# Tuning a minibinder against a Weeksellaceae replication initiation protein

The surface this binder covered was a patch of helices beside the exposed edge of a β-strand, on a replication initiation protein from Weeksellaceae. The helices offered mostly hydrophobic side chains, while the strand offered backbone groups free to hydrogen-bond.

Target sequence: MFYGINGYKKEDKLIYQHNVITSGRYDYSACMLDILFMVLSGLEKDKLEYNIHVQDIEIITGRKWNLKQLRESTENIGSRMFEIETPESFEQLWLFSRVKYLKGTGSFTVKLNDEAMPYFFDLKNNFTSMQLKSVLNCSSKYAKRLYAIACQWRSVGIKRFEIEELKKMLGLIDKKEMNSLKGFPTLKNLF

Starting binder: ERSFRRGRLFAFFLQVLFPRFSGDTIYFSSSGFDIFLRFFREGDSEEADRAIEIFIRYLRMRNR

The predicted pose of the binder on its target:
């Protein structure tokens, strides 16, 4: 048995994800979801910056990462916000504030947005537990998202989704609407 | 043989998801979630991705 980055064991490791992230409205690539999962696997209390070695993910999954796809995925980090709606408010939140590639090291750092800290560290009873190896081995972004959603609700008995809300969660909304609101939710919904 | 296993996993995925539609809603039971999760943990990842792709296409085509 060996450990990868952040003490991951080769055996199934559980990660814990705030339900806001599991059910959030966002359109992360498979690569960005894997970055999120690796951060979750190595969380240290009140630590905002994490180093991720590409090799660790490749060892866990048995697959090579596409470095071009990694670069493309992280270039859009600023346009990939979470939308959170409650009866009282509509919130826009970015989980990550910076990705920094470390030349010659096969690694990069990811910094959590300071405003996102409650969604990483203040879980109380509002979390989804998932097996790290299982989510990394899902190959598509949709498989990763649906796996997490299933983990969230498996113990509750029945979960109903409005189809339109599920489409929003998975980033399947109208491209014209997304383009007109890129980076900014529709102000029409505030009034 | 291999084709048979792929067909069974795909059929289970569809049976869990599609019969549960009611108007503009979809719902999952706990047994449906358990089958879904087992599908990803024990199944062929290629079959899982294909089943997911079909489901996503359905969501995209569904009008409110």
């Amino acid at each position: 048995m060996f450990y990868g980055i952040n003490g991951y064991k080769k055996e199934d490791k559980l990660i814990y994800q705030h339900n806001v992230i599991t059910s959030g409205r966002y359109d992360y690539s498979a690569c960005m979801l894997d970055i999120l999962f690796m951060v979750l696997s190595g969380l240290e209390k009140d630590k905002l910056e994490y180093n991720i070695h590409v090799q660790d993910i490749e060892i866990i999954t048995g697959r090579k990462w596409n470095l071009k796809q990694l670069r493309e995925s992280t270039e859009n980090i600023g346009s990939r916000m979470f939308e959170i709606e409650t009866p009282e408010s509509f919130e826009q939140l970015w989980l990550f504030s910076r990705v920094k590639y470390l030349k010659g090291t096969g690694s990069f750092t990811v910094k959590l947005n300071d405003e996102a800290m409650p969604y990483f560290f203040d879980l109380k009873n509002n979390f989804t537990s998932m097996q790290l190896k299982s989510v990394l081995n899902c190959s598509s972004k949709y498989a990763k998202r649906l796996y997490a959603i299933a983990c969230q609700w498996r113990s509750v008995g029945i979960k109903r989704f409005e189809i339109e809300e599920l489409k929003k969660m998975l980033g399947l909304i109208d491209k014209k609407e997304m383009n007109s609101l890129k980076g900014f939710p529709t102000l029409k919904n505030l009034f | 043989e291999r084709s048979f296993r792929r067909g069974r996993l795909f059929a289970f995925f569809l049976q869990v998801l599609f019969p549960r539609f009611s108007g503009d809603t979809i719902y999952f039971s706990s047994s449906g979630f358990d089958i879904f999760l087992r599908f990803f943990r024990e199944g062929d990842s290629e079959e899982a991705d294909r089943a997911i792709e079909i489901f996503i296409r359905y969501l995209r085509m569904r009008n409110r």

The binder has 64 residues, so all higher numbers below belong to the target. Its second strand paired with target K159, F161 and I163, while its second and third helices lay across the region around Y142, L146, Y147 and A150.

All structures and binding effects here were computed with a model, not measured. Each mutant was built on and compared with the template, meaning the best design up to that point.

## 1. F21H + R64P

F21H + R64P was predicted to be tolerated, and the template stayed. F21, in the binder's first strand, had only grazed target I163, while the terminal R64 had rested against E164. Neither new residue kept a steady contact, suggesting that these peripheral interactions contributed little.

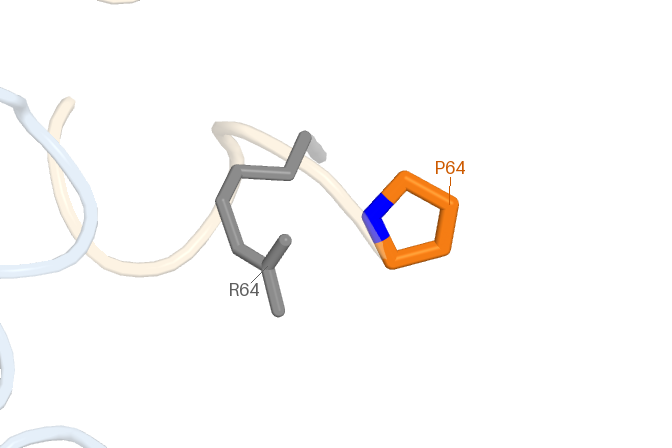
R64P, with the old binder laid onto the new pose and no target residue near enough to draw; close-ups show old side chains in gray, new ones in orange and target residues in blue. Dashes in these pictures mark polar contacts in a single prediction; the discussion ignores those that don't recur across predictions.

## 2. D24Q + L59S

The pair D24Q + L59S was predicted to impair binding severely and was discarded. Loop residue D24 had made a backbone hydrogen bond with target I163, and L59, in the third helix, had nestled against L166 and L172. The mutant could not be placed reliably. Losing leucine's hydrophobic bulk is a plausible cause, though D24Q may also have contributed.

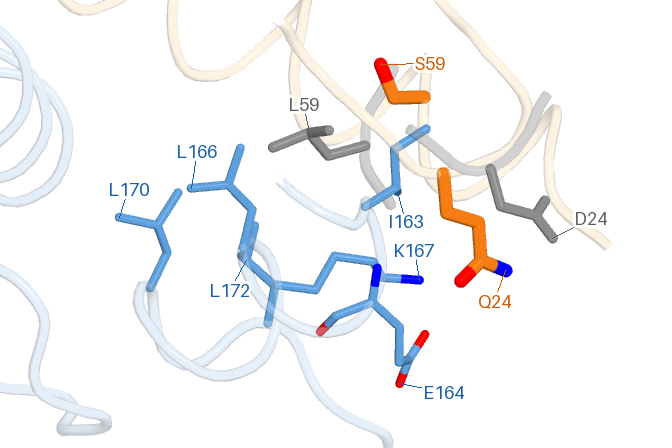
L59S and D24Q overlaid on the earlier pose, near target I163, L166, K167 and L172.

## 3. F28I + F36R

F28I + F36R was predicted to be highly damaging and was dropped. In the template, F28 paired with the backbone of target K159 and leaned on F161, while F36 in the second helix covered L146 and A150. No dependable pose emerged. Arginine would bring a charge onto a nonpolar patch, but the loss of either ring could have mattered.

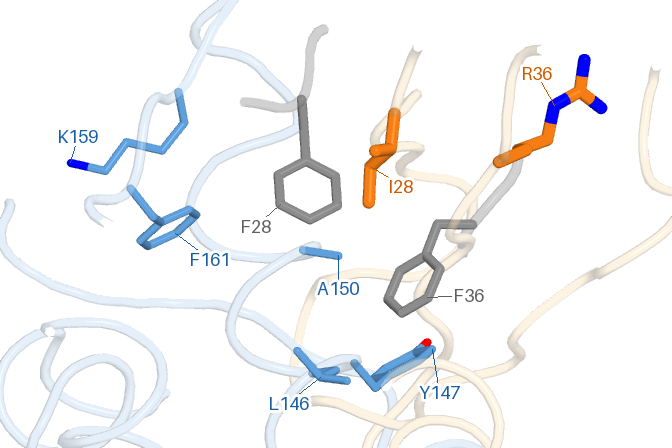
F28I and F36R overlaid on the earlier pose, beside target L146, A150, K159 and F161.

## 4. I52V + R62Y

I52V + R62Y outperformed the template in silico and took its place. Valine, a carbon smaller than isoleucine, still reached target Y142, A143 and L146 from the third helix. Y62 kept the old arginine's contact with I163 and its backbone hydrogen bond to K167. Elsewhere, binder D49 settled against S139. With so little changed, the contacts did not clearly explain the gain.

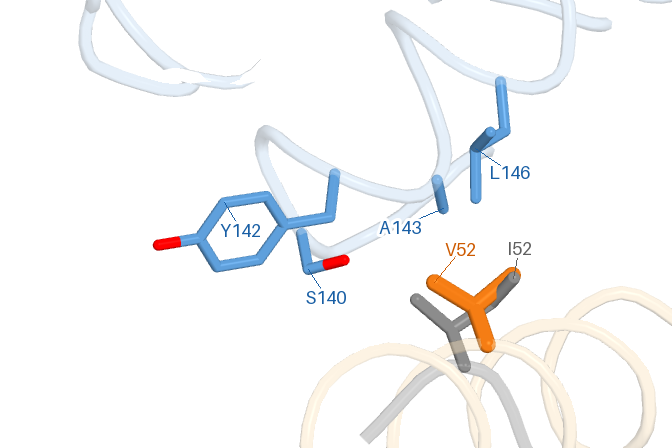
I52V among target Y142, A143 and L146.

## 5. T25S + D49E

Together, T25S + D49E were predicted to improve binding, and both were carried forward. On the second strand, S25 added a hydrogen bond to target R160, which threonine had simply lain against. On the third helix, the longer E49 kept aspartate's hydrogen bonds to S139 and extended them to S140. Both gains offered plausible explanations, and neither was tested alone.

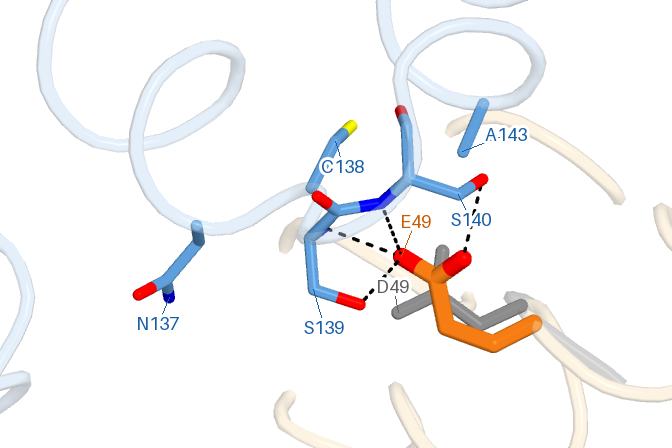
D49E beside target N137, S139 and S140.

## 6. S29T + L37I

S29T + L37I was predicted to leave binding about unchanged, so it was not adopted. Strand position 29 only brushed the target with either side chain. In the second helix, I37 preserved leucine's contacts with Y147, A150, C151 and R154, suggesting that this site could accept another aliphatic residue of the same size.

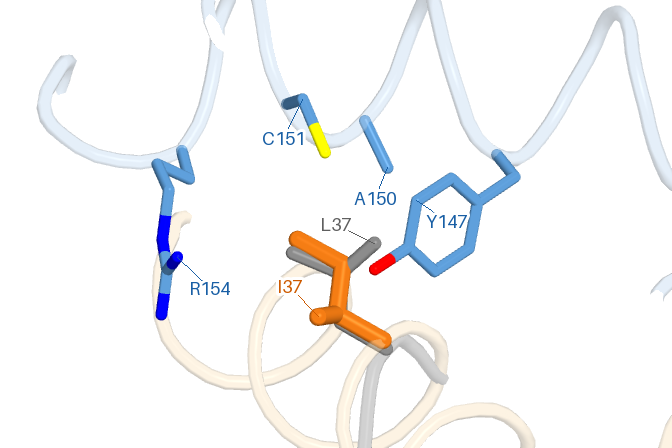
L37I against target Y147, A150, C151 and R154.

## 7. R41D + I56V

R41D + I56V was predicted to stabilize the complex and became the template. R41, in the second helix, had hydrogen-bonded to target Y147 but sat near the likewise positive R154. Aspartate removed that pairing of like charges, kept a bond to Y147, added one to S134 and touched Q131.

V56 retained isoleucine's contacts with Y142 and L172, while E49 lost its bonds to S140. The charge reversal seemed the likelier source of the gain, although it was not isolated.

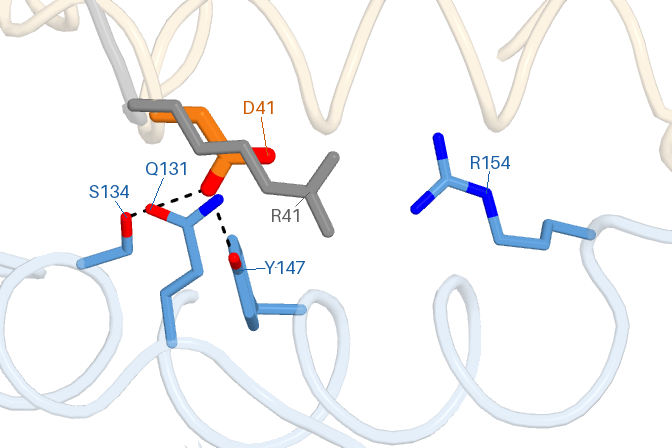
R41D with target Q131, S134, Y147 and R154.

## 8. L37I + F40H

Combining L37I + F40H was predicted to destabilize the complex greatly, and the template stood. F40, in the second helix, had covered target C138, A143 and Y147, whereas histidine found no lasting contact. The binder shifted, moving I37 toward K159 and F161 and breaking the backbone bond between D24 and I163. Since L37I had been tolerated in mutant 6, the smaller, more polar ring at 40 was the stronger suspect.

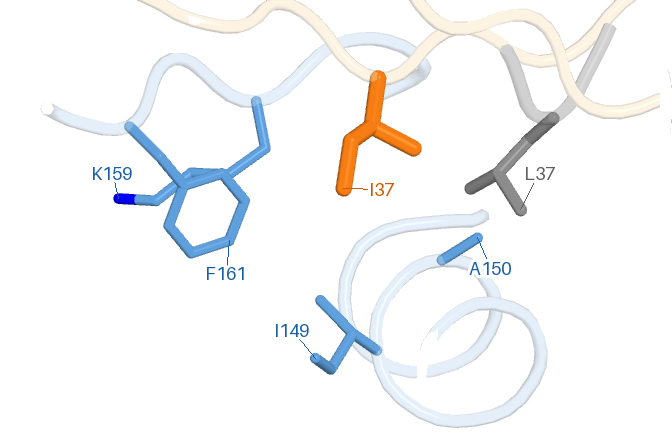
L37I with the old binder laid onto the new pose, near target I149, A150, K159 and F161.

## 9. F40Y + E49I

F40Y + E49I underperformed in silico and was set aside. Y40 stayed against target C138 and Y147 and gained a backbone hydrogen bond to S134, but lost A143. Isoleucine, with no polar side-chain group, gave up glutamate's bonds to S139 and only skimmed that loop. Binder L59 and Y62 also lost their backbone bonds to K167. Either replacement could have been responsible.

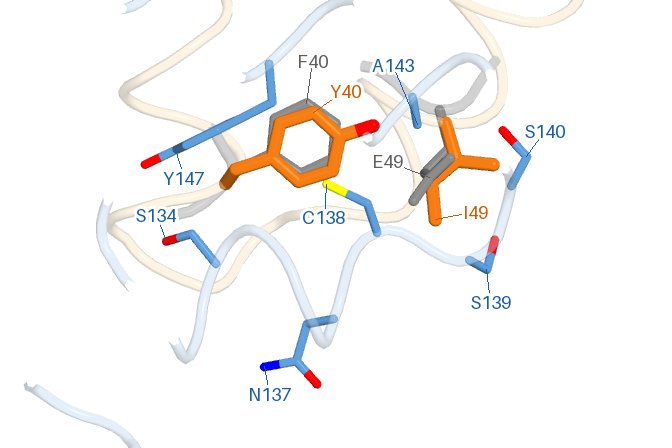
F40Y and E49I near target S134, C138, S139, A143 and Y147.

## 10. L37M + E49Y

With L37M + E49Y, binding was predicted to be impaired, and neither was kept. Methionine reached the same target residues as leucine. Y49 traded the hydrogen bonds to S139 for one to the backbone of N137, and lay against C138 and S139. As with I49, losing the carboxylate at this serine-bearing loop may have been the cost.

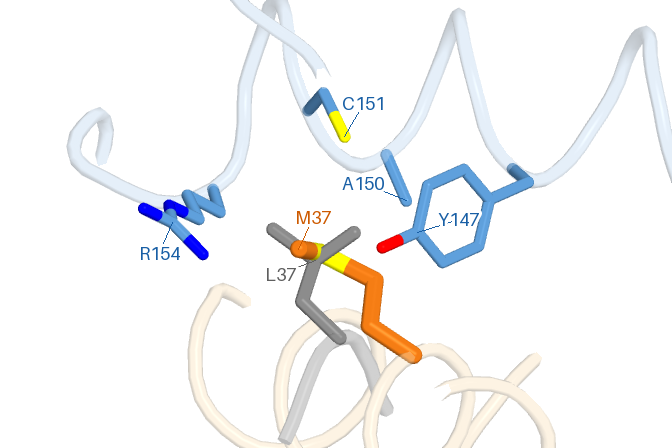
L37M beside target Y147, A150, C151 and R154.

## 11. S29Q + F36Y

S29Q + F36Y was predicted to be tolerated, without displacing the template. Q29, like serine, stayed at the fringe near target G157. Y36 kept L146, exchanged A150 for Y147 and hydrogen-bonded to the backbone of A143. The site appeared to accommodate a hydroxyl when the aromatic ring remained.

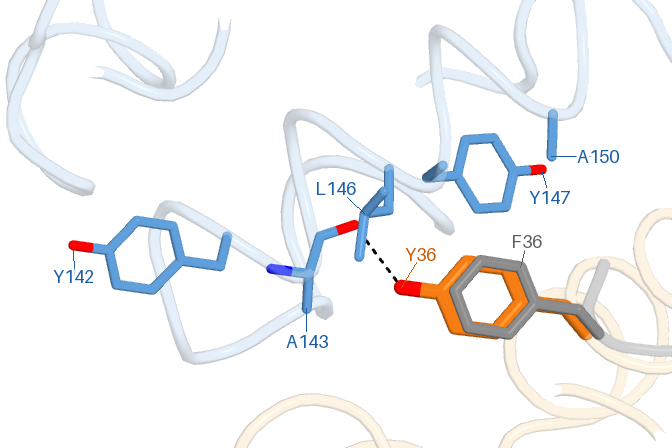
F36Y among target A143, L146, Y147 and A150.

## 12. Y27E + L37W

The replacements Y27E + L37W were predicted to be very damaging and were left behind. On the second strand, Y27 had spanned target I158 and R160. Glutamate touched only I158, forming no salt bridge with the arginine. W37 retained Y147 and R154 but lost A150 and C151, perhaps because it was too bulky to sit as deeply as leucine.

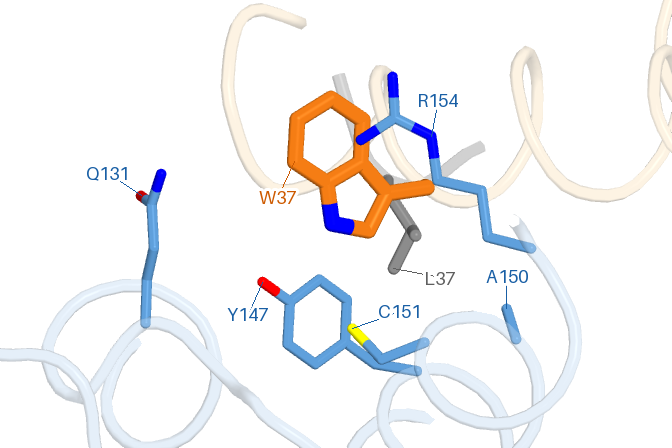
L37W near target Y147, A150, C151 and R154.

## 13. F33L + L37Y

F33L + L37Y fell far below the template in silico and was rejected. L33, in the second helix, still met target A150, W153 and R154, though with a smaller side chain than phenylalanine. Y37 lost leucine's contact with A150, as tryptophan had. That again suggested a poor fit for large rings, without clearing F33L.

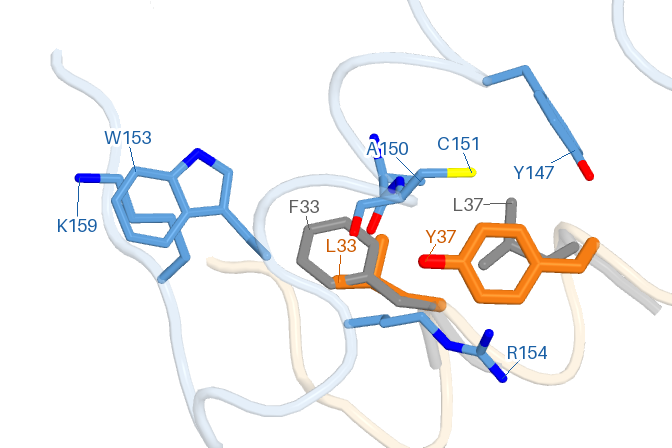
L37Y and F33L around target Y147, A150, C151, W153 and R154.

## 14. F21Y + L37Y

F21Y + L37Y was predicted to impair binding sharply, leaving the template in place. Y21 made firmer contact with target I163 than phenylalanine had. Y37 again missed A150, and binder F33 lost R154. Position 21 had accepted histidine earlier, so the repeated result pointed toward L37Y, though tyrosine was never tested alone at either site.

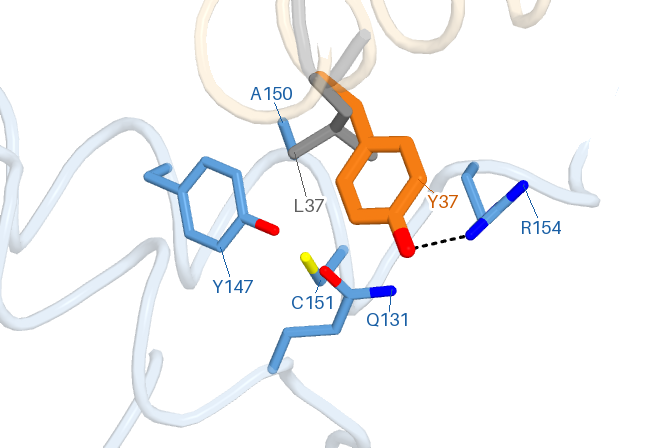
L37Y with target Q131, Y147, A150, C151 and R154.

## 15. F36I + R60L

For F36I + R60L, the prediction was a destabilized complex, and the mutant was not retained. I36 lost target L146 and hardly reached A150, consistent with a need for a ring's breadth. In the third helix, L60 still touched L172 but could not reproduce arginine's hydrogen bond to Y142. Nearby, binder F55 lost L166 and L59 lost L172.

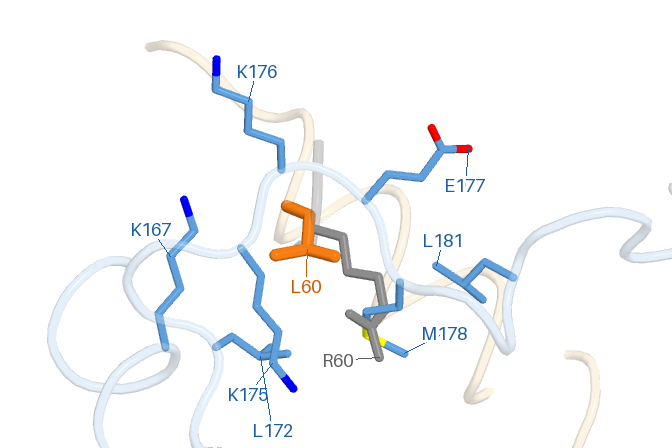
R60L near target K167, L172, M178 and L181.

## 16. F33Y + L59I

F33Y + L59I was predicted to be strongly damaging, so the template remained. Y33 kept phenylalanine's contacts with target A150, W153 and R154. I59 left L166 and L172 for I163 and K167, and lost the backbone bond to K167. Together with L59S, this suggested that leucine's shape mattered, although a cost from the hydroxyl at 33 could not be excluded.

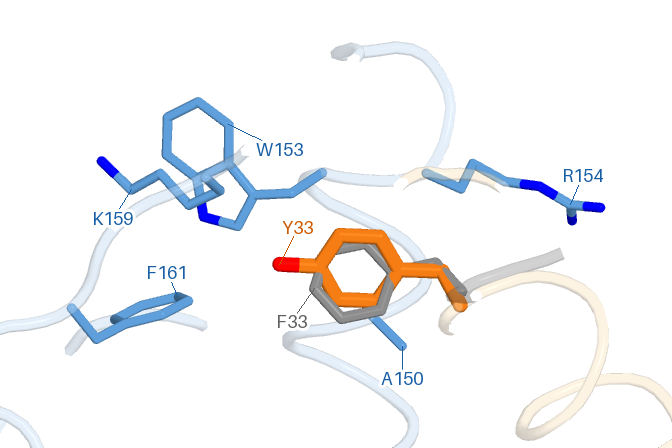
F33Y beside target A150, W153, R154, K159 and F161.

## What this target wants from a binder

The best design was mutant 7, which carried T25S + R41D + D49E + I52V + I56V + R62Y. It far outperformed the starting binder in silico, with a confidently modelled interface.

Final binder: ERSFRRGRLFAFFLQVLFPRFSGDSIYFSSSGFDIFLRFFDEGDSEEAERAVEIFVRYLRMYNR

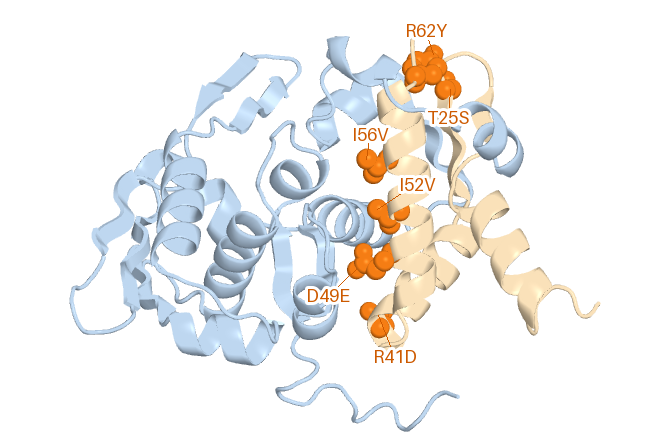
The final complex, with the target in pale blue, the binder in pale orange and side chains that differ from the start as orange spheres.

The predictions favored a strand paired along the target's edge, through the backbones of binder D24, I26, F28 and S30, with Y27 lying across target I158 and R160. Beside it, they favored a hydrophobic face: phenylalanine at 33 and 40, phenylalanine or tyrosine at 36, and leucine or isoleucine at 37. On the third helix, F55 and L59 covered target L166, and valine sufficed at 52 and 56.

Around the rim, the preferred designs placed polar groups next to partners: S25 with target R160, D41 with S134 and Y147, E49 with S139, and R60 with Y142. Binder D34 also formed a salt bridge with R154. Positions 21, 29 and 64 appeared permissive.

Because replacements came in pairs, the warnings are inferences. The predictions argued against large aromatics at 37, losing the ring at 36, histidine at 40, giving up the acid at 49, replacing L59 with serine or isoleucine, and placing a positive charge at 41 beside target R154.